# Mutating a nanobody against a GlcNAc-PI de-N-acetylase

The target was a GlcNAc-PI de-N-acetylase from Hyphomicrobiales, or possibly one domain of it: MLQPGDFHHCVIIMAHPDDEILWASSILAAAKKVVLCYGDTADAAVSRGRAALLRDFPLTSVMGLNIRESRSFLTTNWDRPIETAYGIQCGLDRDGYARNFELVAAAIAEHVGEGDLVVTHNPWGEYGHEEHVQVYRAVSALRKERDFRLVVTGYAGDRVLSFMEMNMPRLGHSITLPTDKSLALSLKQHYQKHDSWTWDDGYVWPDQELFYEVTAVDAPLRPVRGPMASLPMNMLLIDGHLPIWHRVLRRSKRTLLVALDRVIGSLRGKR

The starting binder was a nanobody (VHH): QVQLQESGGGLVQAGGSLRLSCAASGNIFSTNPNGWYRQAPGKEREFVAAILPTGRTLYADSVKGRFTISRDNAKNTVYLQMNSLKPEDTAVYYCASIYYGYWGQGTQVTVSS

The two are predicted to dock like this:
């Protein structure tokens, strides 16, 4: 059963620069290593900013890789999710998405040791981010070769709640830790200094963060019937109270481009 | 600041072969995957092949079985052997250091029918 002390010297593996402070602020200072996989984006200014902020990051445990984001974001049918060996079946850029899995998996293998506690994205991608699911899949696949504890974030957006419930047979007990809001805000300012903060500027961190240990990686997904059971989570209200263009712009400039690509891909895929 | 320099491009008839080389100014290939990408006029840059630090290789479906990527760590050089070349392989070929985000200037490969 997870205890707060188990996170001392943990390894954190996240998809994008900003994910470490958005979803893992409570454990960030205790980590011995933080790997951020997708440093390169379609927006060259953001990519340059990410490179600069990572060279001068205030925590020496944090490193970045310059893997180029795929165009997979917002292209998955989260009502009928299909798991793949490389993440989740997405609607756009499937070859690039699958290829990125190999690059992420190789990098993860260099940074995870026997007996580590590894914290990463959840299998439903927090708010349904295909690259979050891919990073989770790469870490979980390494467990076939190494013995380490796998812990996932407990954040969930409304469109992935059923997929979270389908995953519950794989999860053990949850733990709640106080967020480190002062660290998160200080690091957000570091991102802003380098013109690379692409998340909602008005985002408010919760007082507590929830994590689940993954205890049965290979358990089959549970069919969801009827209303969702009461599950411990950090609920994300990304789509709740704002116009869709506001939510798209708040995520990233690349997120807007991917949203437009998804609409085009959905129309083509209906044939 | 690592620099990548491609060489070995040129004009070749369909069915022929070329070997591309990518030399790095620093020792990065043993700790970082290196890849080859290509871009034809009017098209997006596309993945061709990569070699991981472990020696594992990845190929695009369009080149699998015809192209072979290899690495010489002592020379800090990555090679792309291109066999059975087709006119649709015509492109500028770029070497990349994937984790570090370094790119070469490109070398032209032209396959005549």
């Amino acid at each position: 059963m997870l205890q707060p002390g188990d996170f001392h010297h943990c390894v954190i593996i996240m998809a994008h620069p900003d994910d470490e402070i958005l979803w893992a602020s409570s454990i960030l200072a205790a980590a011995k290593k933080v790997v951020l996989c997708y440093g390169d984006t379609a927006d060259a200014a953001v990519s340059r900013g990410r490179a600069a902020l990572l060279r001068d990051f205030p925590l020496t445990s944090v490193m970045g890789l310059n893997i180029r984001e795929s165009r997979s974001f917002l292209t998955t049918n989260w009502d009928r999710p299909i798991e793949t060996a490389y993440g989740i079946q997405c609607g756009l850029d499937r070859d690039g998405y699958a290829r990125n899995f190999e690059l992420v998996a190789a990098a993860i293998a260099e940074h995870v040791g026997e007996g580590d506690l590894v914290v990463t994205h959840n299998p439903w991608g927090e708010y349904g981010h295909e690259e979050h699911v891919q990073v989770y899949r790469a870490v979980s696949a390494l467990r076939k070769e190494r013995d380490f504890r796998l812990v996932v974030t407990g954040y969930a957006g409304d469109r992935v709640l059923s997929f979270m419930e389908m995953n519950m047979p794989r999860l053990g007990h949850s733990i709640t830790l106080p967020t480190d809001k002062s660290l998160a805000l200080s690091l957000k300012q570091h991102y802003q200094k380098h013109d690379s903060w692409t998340w909602d500027d008005g985002y408010v961190w919760p007082d507590q963060e929830l994590f689940y240990e993954v205890t049965a990686v290979d358990a089959p997904l549970r069919p969801v019937r009827g209303p969702m059971a009461s599950l411990p989570m950090n609920m994300l209200l990304i789509d709740g109270h704002l116009p869709i263009w506001h939510r798209v712009l708040r995520r990233s400039k690349r997120t807007l481009l991917v949203a437009l690509d998804r609409v085009i891909g959905s129309l083509r895929g209906k044939r | 600041q690592v620099q990548l320099q491609e060489s070995g491009g040129g004009l070749v008839q369909a069915g022929g072969s070329l070997r591309l080389s990518c030399a790095a100014s620093g020792n990065i290939f043993s700790t970082n995957p290196n890849g080859w990408y290509r871009q034809a006029p009017g098209k997006e840059r596309e993945f061709v092949a990569a070699i991981l630090p472990t020696g594992r290789t990845l190929y695009a479906d369009s080149v699998k079985g015809r192209f072979t990527i290899s690495r010489d760590n002592a020379k800090n050089t990555v090679y792309l052997q291109m066999n059975s070349l087709k006119p649709e392989d015509t492109a500028v070929y770029y070497c990349a250091s994937i984790y570090y985000g370094y790119w070469g200037q490109g070398t032209q490969v032209t396959v005549s029918s």

Residues are numbered sequentially along each chain, without an antibody numbering scheme. Every structure and binding outcome described here was computed rather than measured.

The site combined a helical face of the target, bearing R99, E102, L103, A106 and A107, with a strand and loop running from G64 to R68. The binder's P33 and I98 rested on target L103, and its framework residue F47 lay against target R99. In CDR2, R56 and L58 met target E102, while Y99 in CDR3 reached both the helix and the neighboring segment. Each mutant was made from the current lead, initially the starting nanobody.

## 1. L52W

Binder L52, in CDR2, only grazed target E102, L103 and A106. Carrying L52W, the binder was predicted to bind far less well than the current lead. It could not be placed reliably on the target, so its new contacts were unknown. Tryptophan may have been too bulky to sit beside the helix.

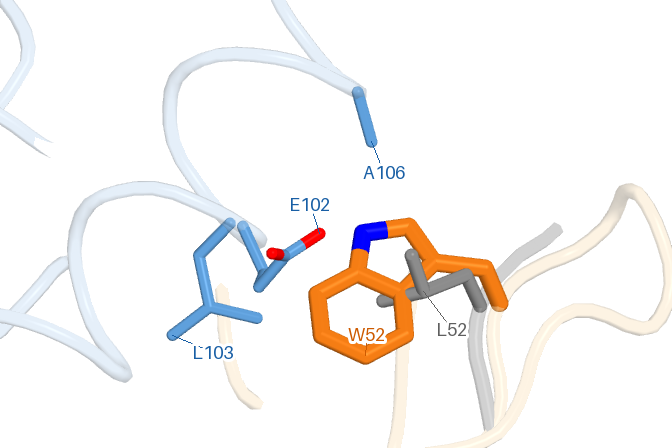
L52W is overlaid on the earlier pose beside target E102, L103 and A106, with the old side chain gray, the new one orange and target residues blue. Throughout, dashed lines are the polar contacts of just the one model drawn; a bond that most other predictions lack is treated as absent in the text.

## 2. L52Y/I98R

This mutant changed L52 again, along with I98 in CDR3, which lay against target L103. In the model, the pair appeared to impair binding severely, and no dependable pose emerged. A large ring at position 52 or a charge against a leucine could each have been responsible.

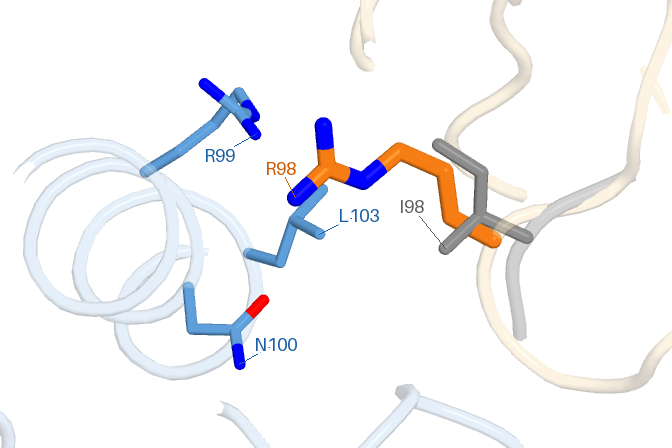
I98R is overlaid on the earlier pose near target R99, N100 and L103.

## 3. L58I/G101R

Binder L58 in CDR2 leaned on target E102, and G101 in CDR3 brushed target N66. Predicted affinity with L58I/G101R was much lower than the current lead's, and the binder's placement was uncertain. Isoleucine branches nearer the backbone than leucine, and arginine needs far more room than glycine, so either could have spoiled the fit.

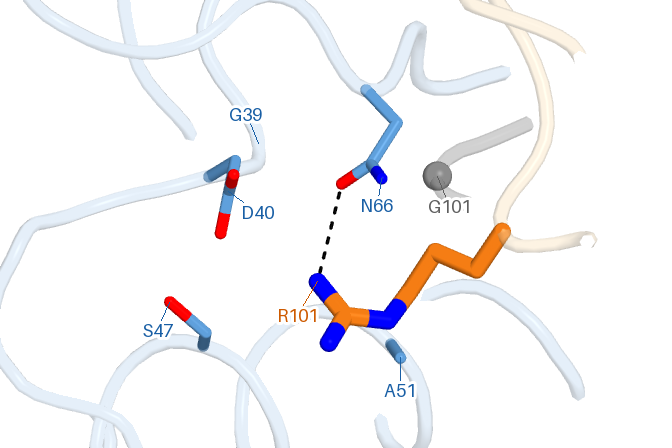
G101R is shown with target residues including D40, A51 and N66.

## 4. T31S

Binder T31, in CDR1, had no persistent contact with the target. Following T31S, the binder was expected to bind about as strongly as before, and the mutation was not kept. Serine made no stable contact either, suggesting that the lost methyl group mattered little. Elsewhere, a close approach between two positive residues, binder R45 and target R68, disappeared without evident benefit.

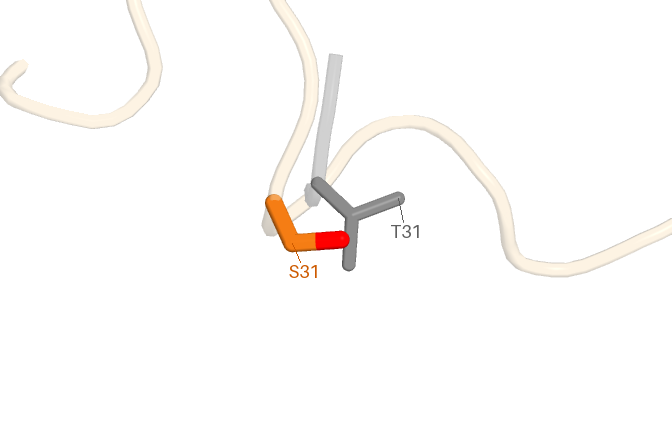
T31S is shown with no target residue near enough to draw.

## 5. N32S

The next CDR1 residue, N32, also lacked a lasting target contact. N32S appeared beneficial to predicted binding, and this mutant became the current lead. S32 gained no steady partner, so contacts did not explain the improvement. A smaller side chain might have helped the loop position the adjacent P33.

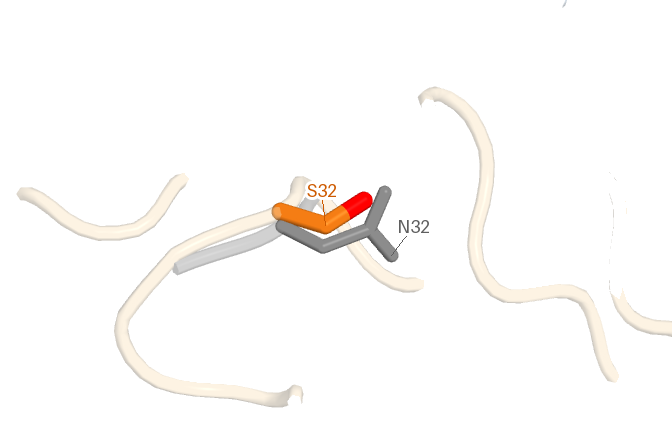
N32S is shown with no target residue within drawing range.

## 6. R56N/Y99V

Binder R56 formed a salt bridge with target E102. Binder Y99 nestled against target L65, I67 and A107, shared a backbone-to-backbone hydrogen bond with N66, and hydrogen-bonded to the backbone of L103 and A107. Where R56N/Y99V was made, computed affinity fell steeply, leaving no trustworthy pose. Asparagine cannot form a salt bridge and valine lacks tyrosine's ring and hydroxyl, so both losses may have contributed.

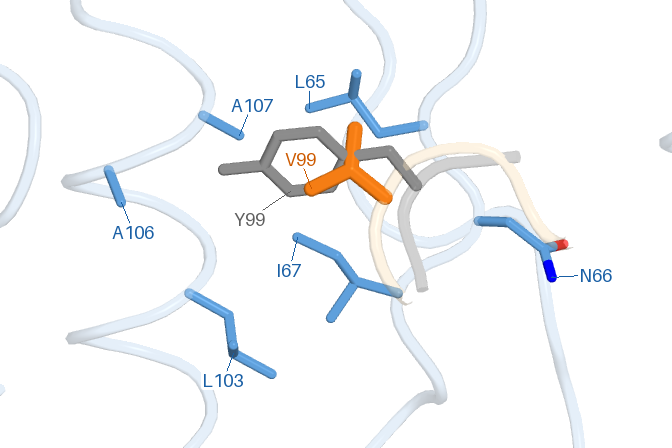
Y99V is shown among target L65, N66, I67, L103, A106 and A107.

## 7. Y99P

Here binder Y99, which linked the target's helix to its L65–I67 segment, was changed alone. With Y99P, modelled binding was greatly impaired relative to the current lead, and no reliable complex was found. The likely cause was loss of the ring's packing and the hydroxyl's hydrogen bonding. Proline, rigid and without a backbone NH, may also have disturbed the pairing with target N66.

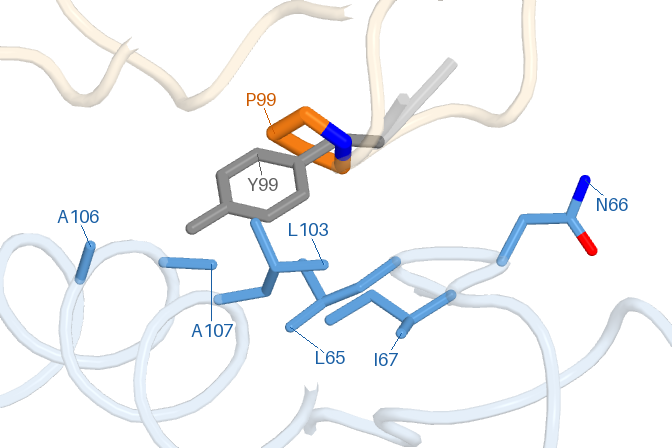
Y99P is shown beside target L65, N66, I67, L103, A106 and A107.

## 8. L58Y/Y100N

Binder L58 rested on target E102, while Y100 in CDR3 made only glancing contact with target N66. When modelled, L58Y/Y100N appeared to weaken binding sharply, and the new contacts could not be established. A rigid ring at position 58 might have crowded the helix, or Y100 might have been supporting the shape of CDR3.

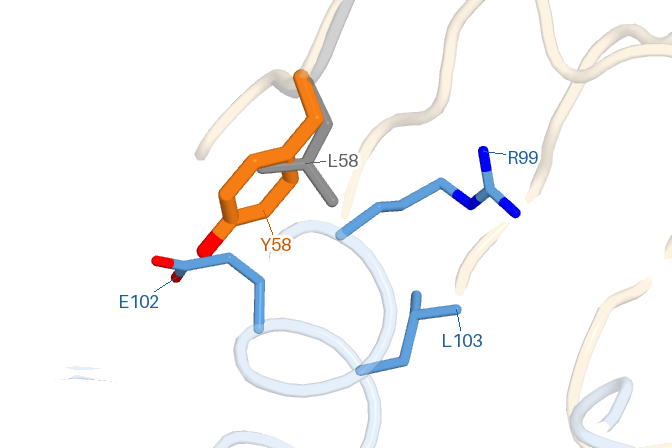
L58Y is overlaid on the earlier pose next to target R99, E102 and L103.

## 9. Y100G/G101P

Binder Y100 and G101 both skimmed target N66. For Y100G/G101P, computed affinity was far below the current lead's, with no well-defined pose. Losing such light contacts hardly explained this. Glycine loosens a backbone and proline restricts it, so together they may have reshaped the loop carrying Y99.

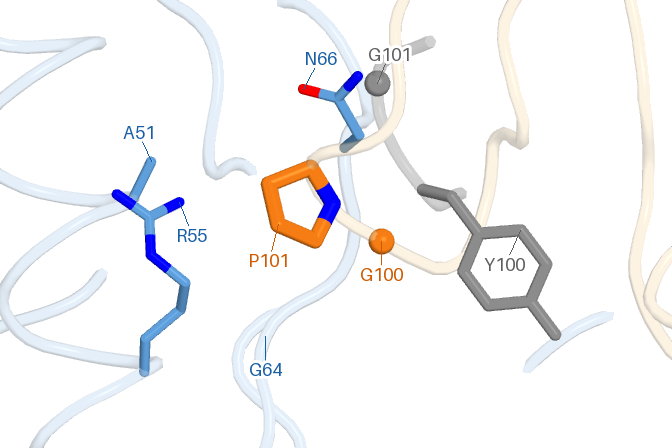
Y100G/G101P is shown with target A51, R55, G64 and N66.

## 10. Y99V/G101H

This pair replaced binder Y99, lodged among target L65, I67 and A107, and G101, at the fringe of target N66. Following these mutations, the binder was predicted to bind much more weakly and had no convincing placement. Losing the tyrosine was a plausible cause, although the histidine's effect could not be separated.

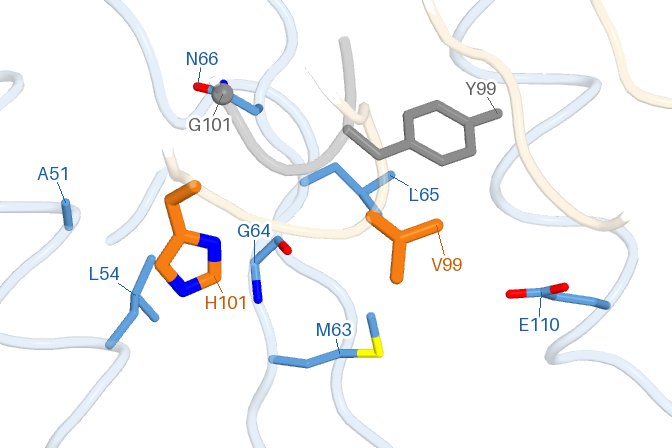
Y99V/G101H is shown with target residues including G64, L65 and N66.

## 11. F29L/T57I

Neither F29 in CDR1 nor T57 in CDR2 touched the target consistently. F29L/T57I appeared favorable for modelled binding, and both mutations joined N32S in the current lead. The new residues made no sustained contact either, leaving the gain unexplained. I57 might have adjusted its binder neighbors R56 and L58, but neither mutation was tested alone.

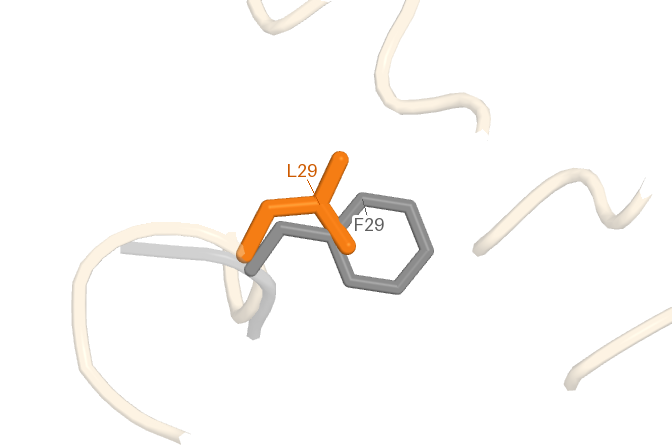
F29L is shown with no target residue close enough to include.

## 12. Y99R/G101S

Binder Y99 still joined the target's helix to its L65–I67 segment, and G101 lightly touched target N66. With Y99R/G101S, predicted affinity plunged and the pose became uncertain. Arginine is long and can donate hydrogen bonds, but its charge probably suited this largely nonpolar patch poorly. Serine may also have constrained the loop.

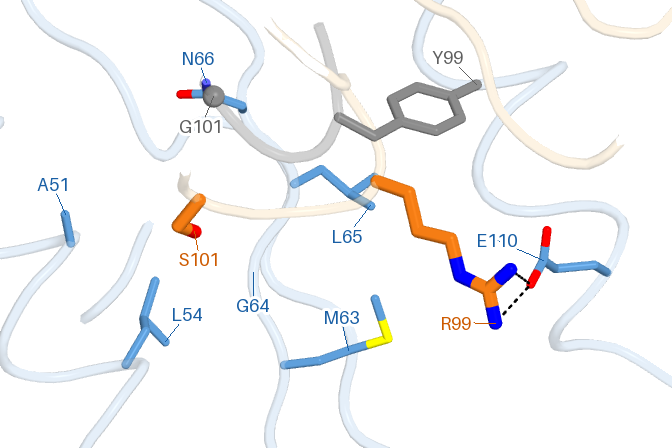
Y99R/G101S is shown with target residues including L65, N66 and E110.

## 13. P33Y/Y99I

Binder P33, in CDR1, sat against target L103, whose backbone was among binder Y99's hydrogen-bond partners. Carrying P33Y/Y99I, the binder was computed to be far weaker than the current lead, with no credible pose. Isoleucine kept position 99 hydrophobic but presumably could not replace the ring and hydroxyl. Tyrosine at position 33 could also have crowded target L103.

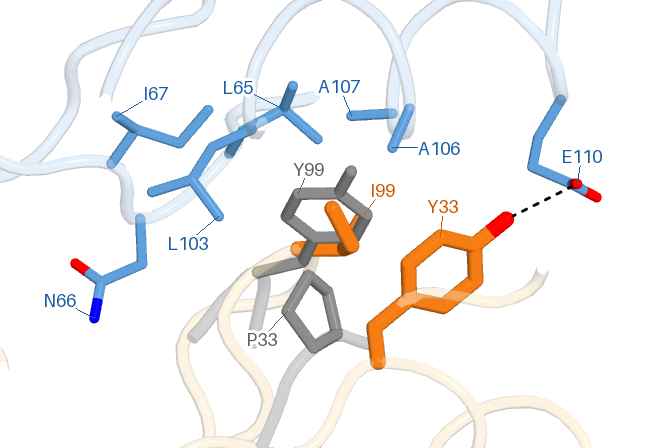
P33Y/Y99I is shown with target residues including L65, I67, L103 and A107.

## 14. R56G/L58F

In the current lead, R56 lay along target E102 and formed a salt bridge with it, while L58 touched target E102 and L103. Modelling suggested that R56G/L58F greatly impaired binding, and it gave no dependable contacts. Glycine removed the charge, and phenylalanine introduced a rigid ring, either of which might have unseated CDR2.

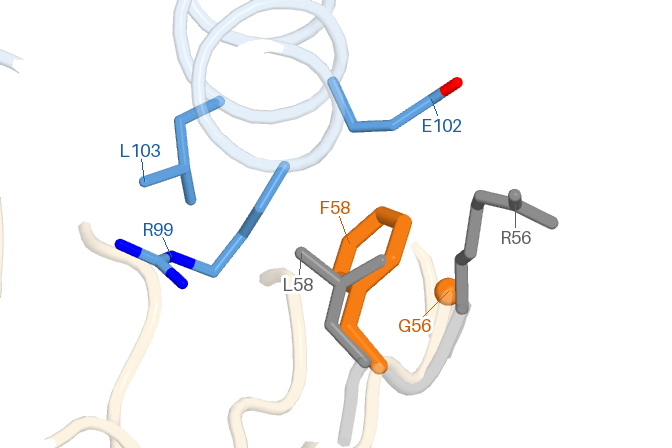
R56G/L58F is shown facing target R99, E102 and L103.

## 15. R56K/L58M

The same binder residues were changed again: R56, paired with target E102, and L58, resting on target E102 and L103. Predicted affinity with R56K/L58M was higher than the current lead's, and both mutations were kept.

K56 retained the packing and salt bridge with target E102, while M58 reached target R99 as well as E102 and L103. Binder L52 now settled against target E102, and binder Y99 against target L103. Flexible, unbranched methionine may have followed the helix more closely while lysine preserved the charge, though their contributions were not separated.

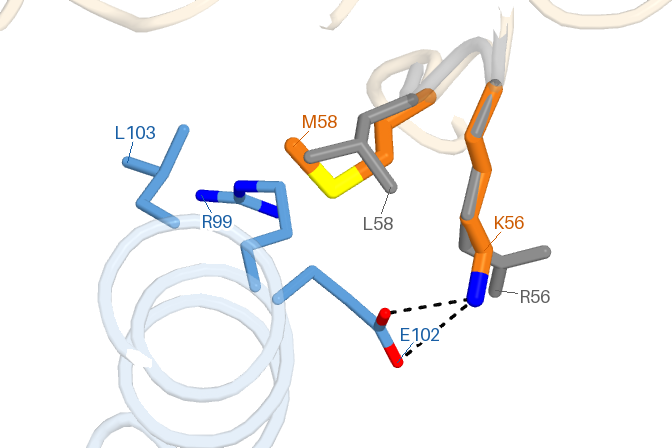
R56K/L58M is shown facing target R99, E102 and L103.

## The final design

The best design carried F29L/N32S/R56K/T57I/L58M: QVQLQESGGGLVQAGGSLRLSCAASGNILSTSPNGWYRQAPGKEREFVAAILPTGKIMYADSVKGRFTISRDNAKNTVYLQMNSLKPEDTAVYYCASIYYGYWGQGTQVTVSS

It was predicted to bind far better than the starting nanobody, with a confidently modelled interface. In the framework, binder R45 formed a salt bridge with target D40. Like charges lay close together at binder R45 and target R68, and at binder D61 and target D95.

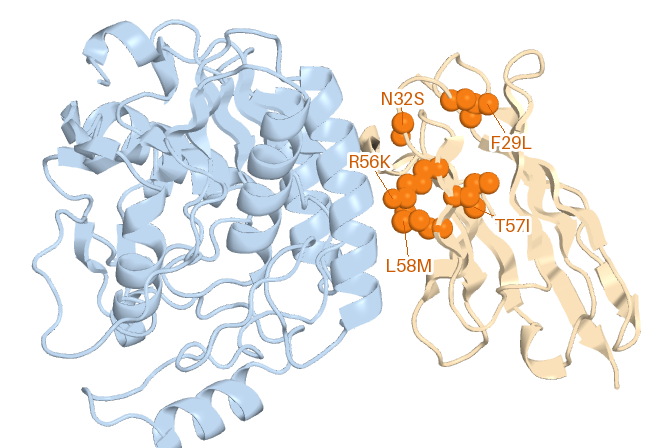
The final complex is shown with the target pale blue, the binder pale orange and the mutated side chains as orange spheres.

## What this target wants from a binder

The predictions favored tyrosine at binder position 99, where it combined packing against target L65, I67, L103 and A107 with hydrogen bonds to the target's backbone. They also favored a positive side chain at binder position 56, facing target E102, and leucine or methionine at 58, with lysine and methionine the best pair tried. Nonpolar binder residues completed the grip on the helix: P33 and I98 on target L103, F47 on target R99, and L52 on target E102. Away from direct contact, S32 and the L29/I57 pair were preferred for unclear reasons.

The predictions argued against replacing binder Y99 or putting a large ring at position 52. On the less direct evidence of paired mutations, they also disfavored losing the charge at 56, adding one at 98, placing aromatic residues at 33 or 58, and altering Y100 or G101.